Antibody variants at the Gp45 interface

Target, Gp45: MSLIKDAVTEAGGATVVATAFGISRISIYEWIDKGRVPEKRVLPLARLTNWKFTPHQLAPALYPNPRDGLPA

Starting antibody Fv: VH: QVQLVQSGAEVKKPGASVKVSCKAFGYTFTKSTIHWVRQAPGQGLEWVGYIIIDDGRTNYAQKFQGRVTMTRDTSISTAYMELSRLRSDDTAVYYCARDELSLGGYDIWGQGTMVTVSS VL: DIQMTQSPSSVSASVGDRVTIACRASESSGISVNWYQQRPGKAPQLLIYANNFLQSGVPSRFSGSGSGTDFTLTINSLQPEDFATYYCQQDFMKSYTFGGGTKLEIK

Folding the sequences together gives this model.
């Protein structure tokens, strides 16, 4: 099961995430399909999951340490 | 006035290719995805694929993979669908349709382009 | 691919009637359904998106409902302009498959 799909599901589903970000749900579908979230969307998506999915989990190349991007 | 205007009817022989254009008016073209949907005479609607206008990424129905190419030219707000190796069962009206809603649905449709493939 | 089974394929009804059109998806993984009306010789027009949201300008006698695999379009108090063909469409991931259509005819 895709980690990105699980994060999107935790955030309330593709339509909820799309609405929150003001973008097409097709973009969310493609993130899930490719297993990759755009750089600018990693932190906002993690926040939408109430940090159940961290920036490190979503994009380890961009957030190499487990606590990178988490609130203090 | 928001609208999509398509190129005119085409008559082709089997084995040829056709390229249909879809010009957008009255909205920010790059904020949309354009879907292509066809309808054979007396038949239902069949989804062909989409192109995300901002970056040109495409997704095609499996049936058309390898025969369809969707492109766009943002400088003239125009999307294109090219279908190659035409067969008589490709005879249909081809619609372009705008997807701009975060929740889905195609809110604006072109007038349709009849493509007739006759042997 | 996900299949969309639409029923009935045709229905005869009178002005003022209530009509329900059903659409069933072969899989339930997060499916959204859109509904379209097509009059003879015209392009389709969006009625309902995301299962139950009414498109701007569409009369309130149209409504959508459903979730999982089972979705319906309901038309309350049919008007003469409602005699057309109706299509459901799946909207999820890479699948945008249309149902086979329902032709609504005057009785």
């Amino acid at each position: 099961m895709s980690l990105i799909k699980d994060a999107v599901t935790e955030a309330g589903g593709a339509t909820v995430v799309a609405t929150a970000f003001g973008i097409s749900r097709i973009s969310i579908y493609e993130w899930i399909d490719k297993g990759r979230v755009p750089e600018k969307r990693v932190l906002p998506l993690a926040r939408l999951t109430n940090w159940k999915f961290t920036p490190h989990q979503l994009a380890p190349a961009l957030y190499p340490n487990p606590r990178d991007g988490l609130p203090a | 006035q928001v609208q999509l205007v398509q190129s005119g009817a085409e008559v082709k022989k089997p084995g040829a290719s056709v390229k249909v254009s879809c010009k957008a008016f009255g909205y920010t073209f790059t904020k949309s995805t354009i879907h292509w949907v066809r309808q054979a005479p007396g038949q239902g609607l069949e989804w062909v694929g989409y192109i995300i206008i901002d970056d040109g990424r495409t997704n095609y129905a499996q049936k058309f993979q390898g025969r369809v190419t969707m492109t766009r030219d943002t400088s003239i707000s125009t999307a294109y669908m090219e279908l190659s190796r035409l067969r008589s069962d490709d005879t249909a009206v081809y619609y372009c349709a705008r997807d701009e809603l975060s929740l889905g649905g195609y809110d604006i449709w072109g007038q349709g382009t009849m493509v007739t493939v006759s042997s | 691919d996900i299949q969309m089974t639409q029923s009935p394929s045709s229905v005869s009804a009178s002005v003022g009637d209530r009509v329900t059109i059903a659409c069933r998806a072969s899989e339930s993984s997060g499916i959204s359904v859109n509904w379209y009306q097509q009059r003879p010789g015209k392009a389709p027009q969006l009625l309902i998106y995301a299962n139950n949201f009414l498109q701007s300008g569409v009369p309130s006698r149209f409504s959508g409902s459903g979730s999982g695999t089972d979705f319906t379009l309901t038309i309350n108090s049919l008007q003469p302009e409602d005699f057309a063909t109706y299509y459901c469409q799946q909207d999820f991931m890479k699948s945008y498959t249309f149902g086979g259509g329902t032709k609504l005819e005057i009785k």

Antibody residues carry H: or L: for the heavy or light chain and are numbered sequentially along each; unprefixed residues belong to Gp45. All structures and judgments of binding here came from computation, not experiment.

The site was mostly helical. In the starting model, the heavy chain met Thr15, Ala18, Ile26 and Glu30, the light chain covered Tyr29, Ile32 and Asp33, and both reached Arg25. Each candidate was built on and compared with the parent sequence, the best design up to that point, and its mutations were kept only if it came out ahead.

The first candidate combined H:D99E and L:Y96R. H:Asp99 had formed a salt bridge with Arg25, while L:Tyr96 only grazed Arg25, Ile26 and Tyr29. The pair came out far behind in the prediction, with no reliable binding pose. A longer acid or a new positive charge near Arg25 could have been responsible.

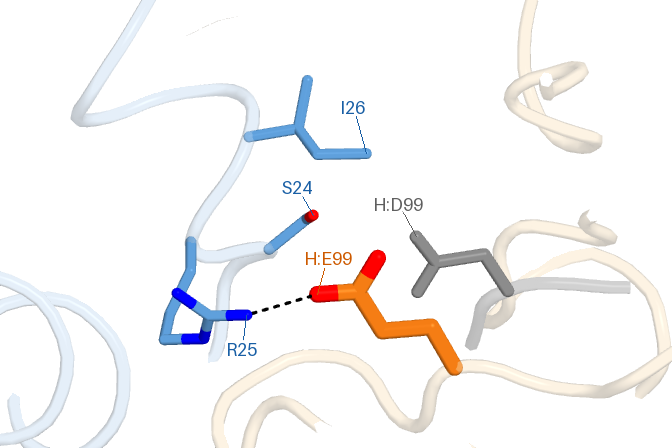
H:D99E beside Ser24, Arg25 and Ile26, with the old side chain gray, the new one orange and target residues blue. Only one of the repeated predictions is pictured each time, with dashes for its possible hydrogen bonds; the description keeps to bonds found in a majority of the models.

H:D99N and L:F92I changed the same salt-bridging aspartate and a phenylalanine resting against Tyr29. Predicted affinity fell sharply, and the antibody could not be placed with confidence. Neutralizing a partner of Arg25 was a plausible cause, though the lost ring may have contributed.

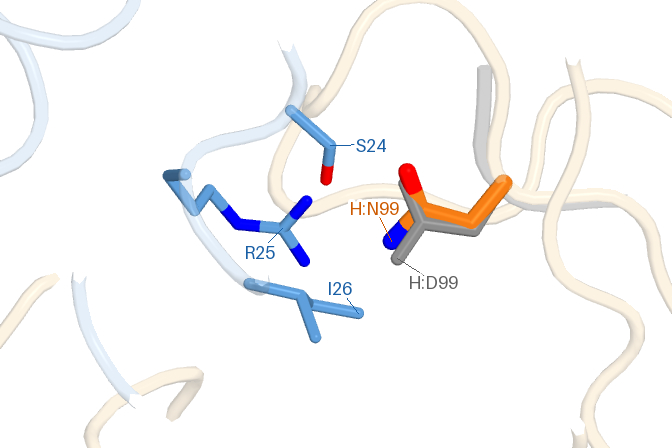
H:D99N near Ser24, Arg25 and Ile26, overlaid on the parent's pose.

H:L103P replaced a leucine touching Thr15, and with it L:M93Y replaced a methionine lying against Tyr29, Ile32 and Asp33. This candidate came out behind in the prediction. Its pose was uncertain, so the contacts could not distinguish the effect of a stiffer loop from that of a bulkier side chain.

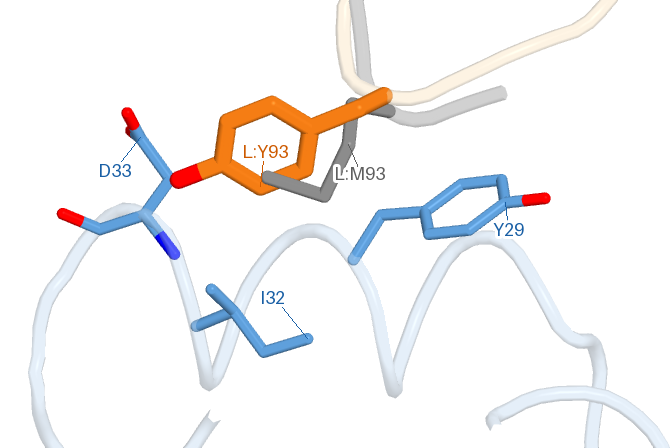
L:M93Y with Tyr29, Ile32 and Asp33.

H:I52N put an amide where a CDR-H2 isoleucine had packed against Ile26. Expected affinity stayed about level. The asparagine hydrogen-bonded to Glu30, perhaps making up for the lost nonpolar contact.

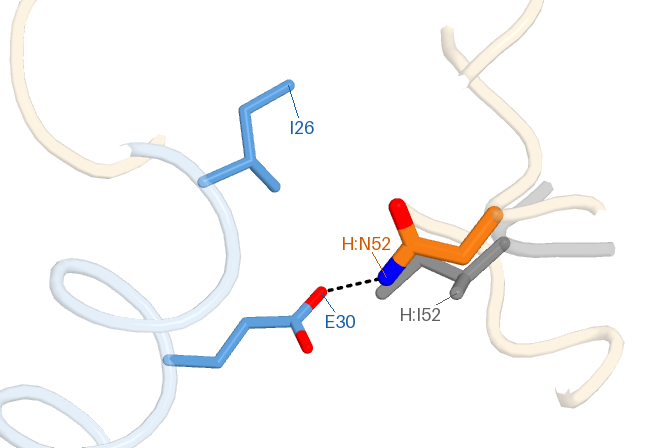
H:I52N with Ile26 and Glu30.

H:L101G removed the side chain of a CDR-H3 leucine that had bonded to Arg25 through its backbone. The candidate came out ahead in the prediction and became the parent sequence. Glycine kept that hydrogen bond and added one to the backbone of Arg25, while H:Ser102 gained one to the backbone of Ile23. Glycine's flexibility probably let the loop settle closer.

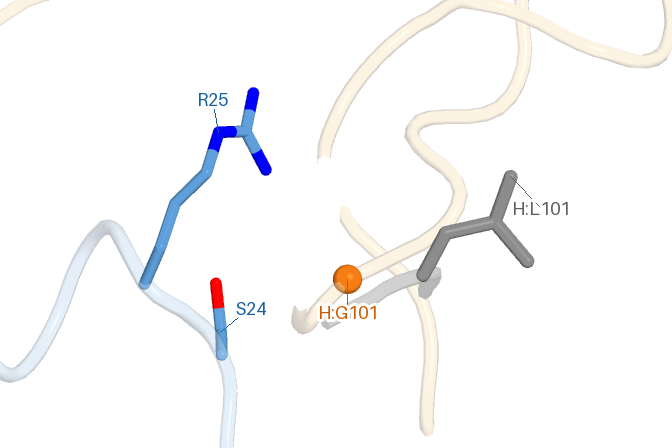
H:L101G beside Ser24 and Arg25.

H:R57I exchanged the arginine that had formed a salt bridge with Glu30 for isoleucine. It was expected to reduce affinity greatly, and no dependable pose emerged. A short hydrocarbon cannot pair with a carboxylate, which suggested that this charge pair helped orient the antibody.

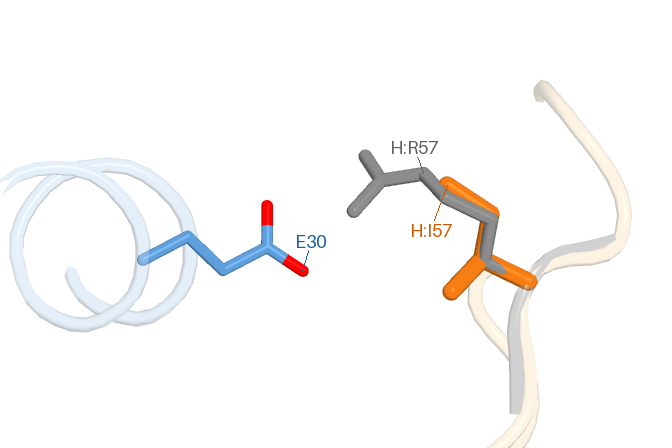
H:R57I near Glu30, overlaid on the parent's pose.

L:M93Y was then tried alone, at the methionine spanning Tyr29, Ile32 and Asp33. The prediction put it behind the parent sequence. Tyrosine still touched Tyr29 and Asp33 but missed Ile32, and the bond from H:Ser102 to Ile23 disappeared. A flexible methionine seemed to follow this helix surface better than a rigid ring.

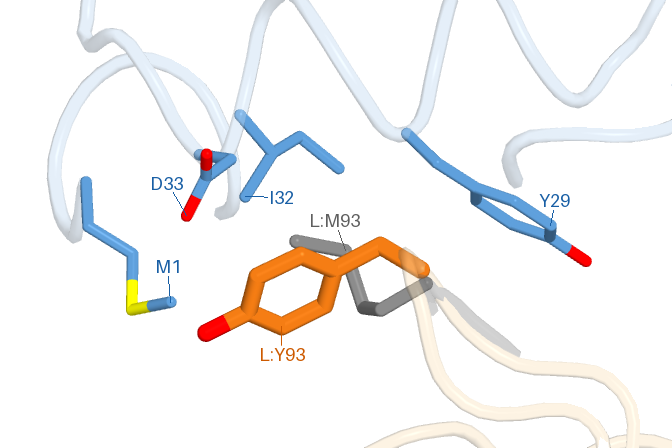
L:M93Y among Met1, Tyr29, Ile32 and Asp33.

H:T33I altered a CDR-H1 threonine that sat against Ile26. The mutation was expected to enhance affinity and was carried forward. Isoleucine kept the contact, and a methylene and methyl in place of the hydroxyl probably suited that nonpolar partner. Other contacts shifted too: L:Ala50 reached Thr15, H:Leu103 traded its packing on Thr15 for a backbone hydrogen bond, L:Asp91 lost its packing against Arg25, and the salt bridge from L:Lys94 to Asp33 opened.

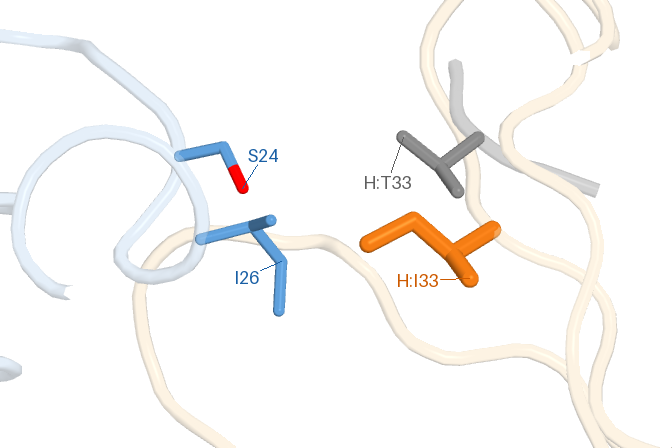
H:T33I with Ser24 and Ile26.

H:S102W enlarged the serine that touched Ala18 and bonded to the backbone of Ile23. This candidate fell behind in the prediction. Tryptophan retained only the Ala18 contact, and its bulk may have fitted poorly where the loop ran close to the target.

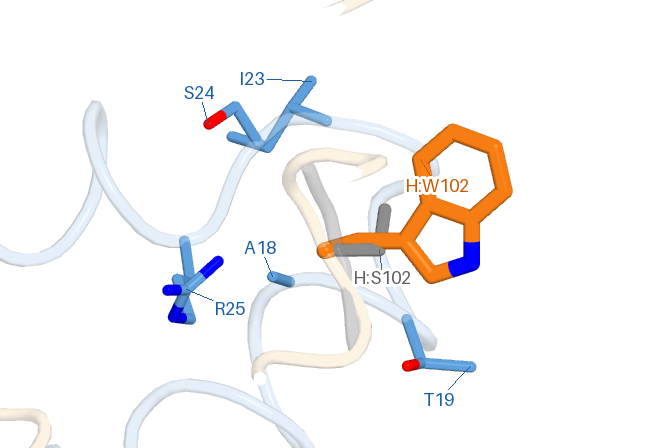
H:S102W with Ala18, Thr19, Ile23, Ser24 and Arg25.

H:Y50D substituted aspartate for a CDR-H2 tyrosine leaning on Ile26. Modelled affinity dropped. The aspartate made no lasting contact with Gp45, presumably being too short and polar to cover the isoleucine as the ring had.

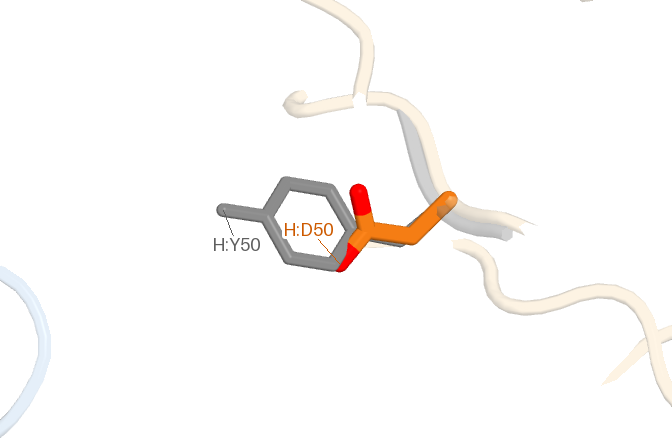
H:Y50D, with the parent antibody overlaid on the new pose and no target residue near enough to draw.

H:S102T came with L:S32E. The heavy-chain serine had contacted Ala18 and Ile23, whereas the CDR-L1 serine had no consistent partner. Together the mutations came out ahead in the prediction, and both entered the parent sequence. Threonine preserved the old contacts and also reached Thr19. Glutamate lay against Thr15 and hydrogen-bonded to its side chain and to the backbones of Ala14 and Thr15, while H:Leu103 moved its backbone bond from Thr15 to Arg25. An acid often suits the exposed amides at the start of a helix, but neither mutation was tested alone.

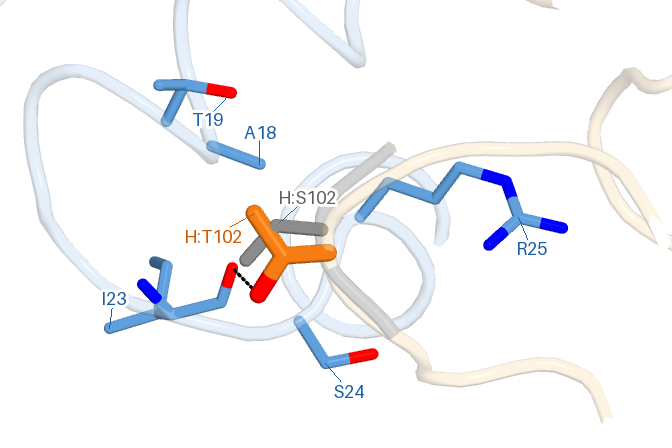
H:S102T with Ala18, Thr19, Ile23, Ser24 and Arg25.

L:E32H and L:M93W replaced that glutamate at Ala14 and Thr15 and the methionine on Tyr29, Ile32 and Asp33. The combination was expected to reduce affinity. Histidine kept the backbone bonds and touched Gly13 and Tyr29, but lost the Thr15 side chain. Tryptophan spread over Ile26, Tyr29, Glu30 and Asp33, bonding to the last, but left Ile32. Among shifts elsewhere, the salt bridge from H:Arg57 to Glu30 broke. These losses may have outweighed the added contacts.

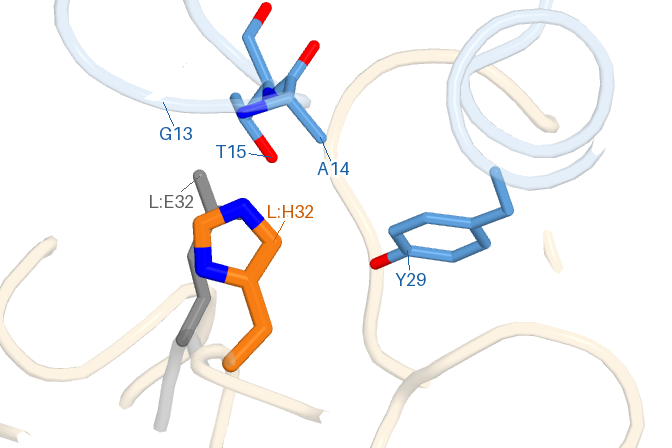
L:E32H with Gly13, Ala14, Thr15 and Tyr29.

H:D99K reversed the charge paired with Arg25, and L:G30Q added a side chain where glycine had just brushed Thr9. The prediction placed this candidate far behind, without a trustworthy pose. Repulsion between lysine and Arg25 was the likelier cause, in line with the other candidates that replaced H:Asp99, although each carried a second mutation.

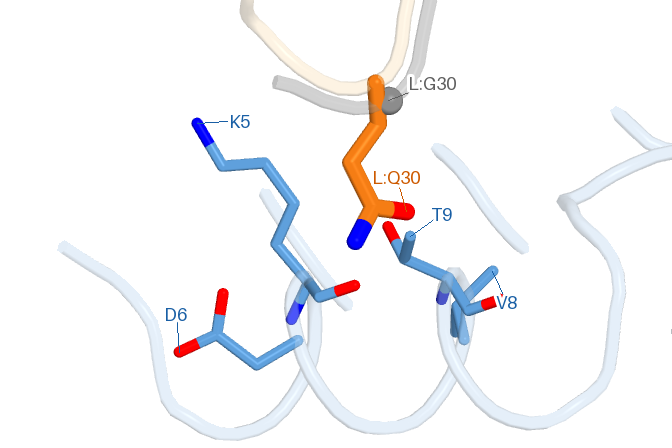
L:G30Q near Lys5, Asp6, Val8 and Thr9, overlaid on the parent's pose.

L:D91T changed a CDR-L3 aspartate that had a salt bridge to Arg25 and both side-chain and backbone hydrogen bonds to Tyr29. A large loss of affinity was predicted. Threonine kept only the backbone bond. Although H:Tyr50 regained contact with Ile26, H:Gly101 lost bonds to Ser24 and Arg25, and H:Leu103 lost its bond to Arg25. The aspartate apparently held Arg25 in position for the heavy-chain loop as well.

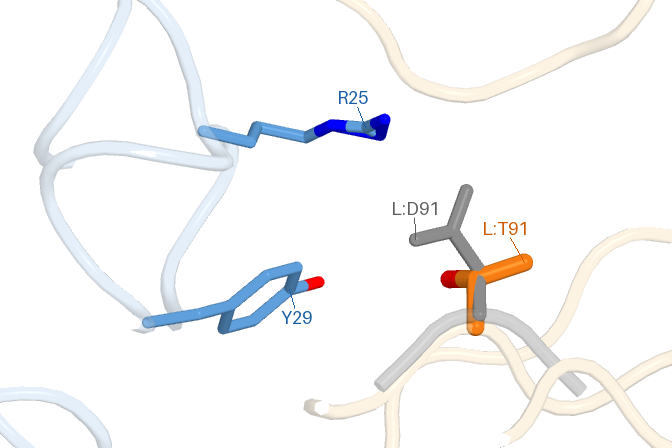
L:D91T with Arg25 and Tyr29.

H:L103R replaced a leucine whose backbone bonded to Arg25. The candidate roughly tied with the parent sequence in the prediction and was not kept. Arginine only skimmed Thr15 and Arg25, suggesting that this side chain mattered little.

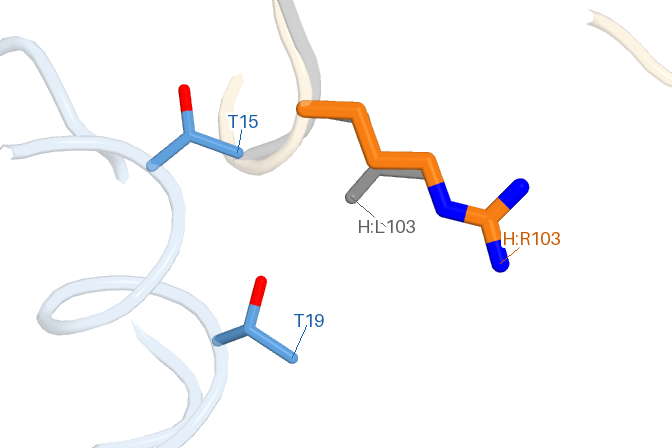
H:L103R near Thr15 and Thr19.

H:T102A trimmed the threonine that touched Ala18 and Thr19 and bonded to Ile23. Predicted affinity was essentially unchanged, and threonine stayed. Alanine contacted only Ala18, while H:Tyr50 returned to Ile26. The hydroxyl's bond therefore appeared dispensable in this setting.

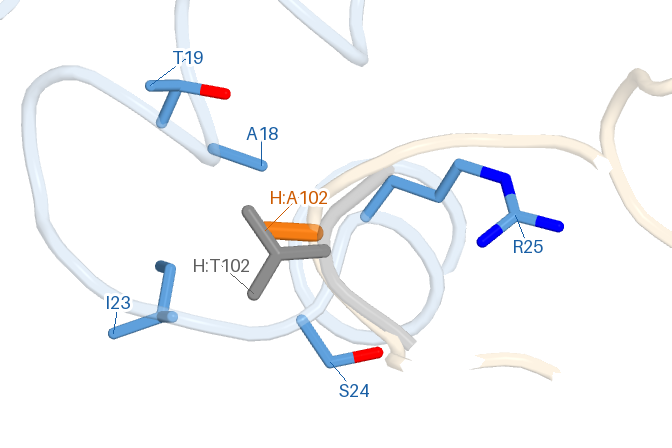
H:T102A with Ala18, Thr19, Ile23, Ser24 and Arg25.

H:T102R and L:F92Y changed that same threonine and a phenylalanine now touching both Lys5 and Tyr29. They came out behind in the prediction. Arginine left Ala18 and Thr19 to lie against Gly22 and Ile23, and tyrosine kept only Tyr29. Excess size at H:102 would agree with the tryptophan result, but the lost Lys5 contact could also have counted.

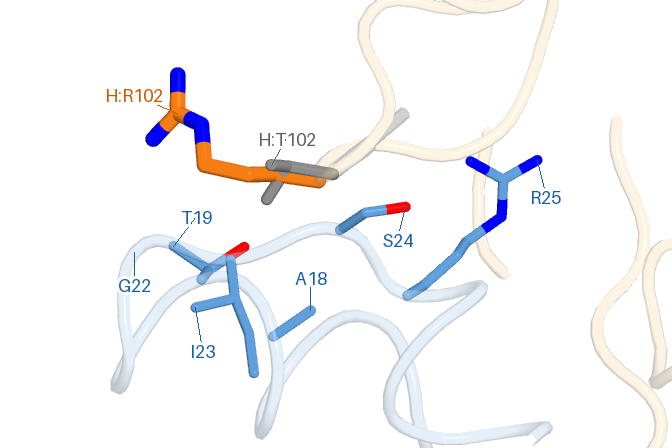
H:T102R with Ala18, Thr19, Gly22, Ile23, Ser24 and Arg25.

H:I33N and L:G30L replaced the isoleucine against Ile26 and the glycine at the edge of Thr9. The pair was expected to reduce affinity. Leucine gained packing against Lys5, Val8 and Thr9, but asparagine scarcely reached Ile26. Losing the central nonpolar contact may have cost more than the peripheral ones returned.

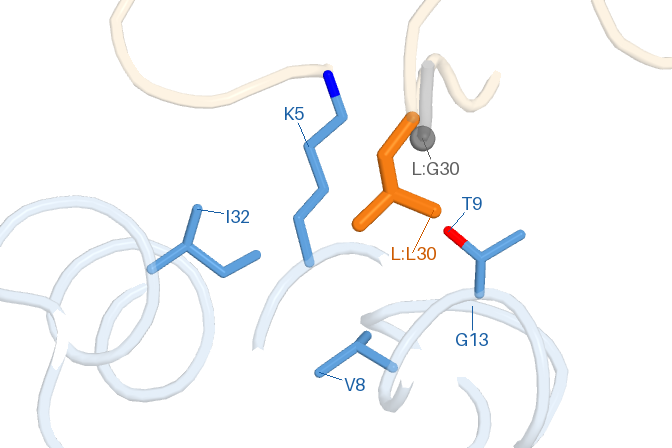
L:G30L with Lys5, Val8, Thr9, Gly13 and Ile32.

The best design overall carried H:T33I, H:L101G, H:S102T and L:S32E. It came out far ahead of the starting antibody in the prediction, with a confidently modelled interface.

Its sequence: VH: QVQLVQSGAEVKKPGASVKVSCKAFGYTFTKSIIHWVRQAPGQGLEWVGYIIIDDGRTNYAQKFQGRVTMTRDTSISTAYMELSRLRSDDTAVYYCARDEGTLGGYDIWGQGTMVTVSS VL: DIQMTQSPSSVSASVGDRVTIACRASESSGIEVNWYQQRPGKAPQLLIYANNFLQSGVPSRFSGSGSGTDFTLTINSLQPEDFATYYCQQDFMKSYTFGGGTKLEIK

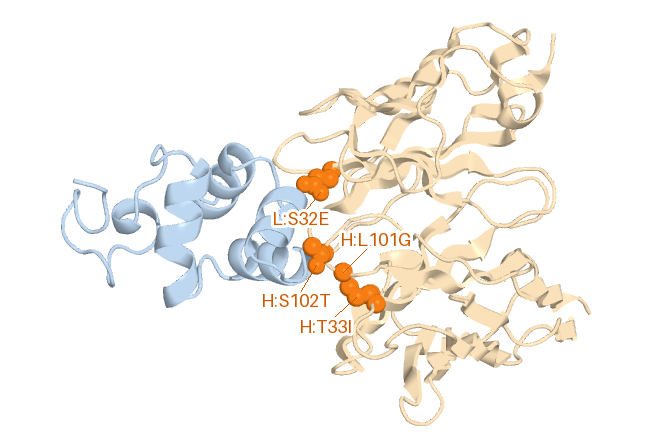
The whole final complex, with Gp45 pale blue, the antibody pale orange and side chains that differ from the start as orange spheres.

Above all, the predictions favored charge pairing: aspartates at H:99 and L:91 around Arg25, and arginine at H:57 opposite Glu30. They also favored isoleucine at H:33 against Ile26, tyrosine over aspartate at H:50, and methionine at L:93 across Tyr29, Ile32 and Asp33, with L:Phe92 beside it. In CDR-H3 they preferred glycine at H:101, for backbone bonding, and a small residue at H:102. Glutamate at L:32 reached Ala14 and Thr15, though its predicted benefit was seen only in combination. H:52 and H:103 each tolerated a polar replacement. The changes to avoid, on these predictions, were removing or reversing the paired charges, putting bulky residues at H:102 or aromatic rings at L:93, and placing short polar side chains at H:33 or H:50.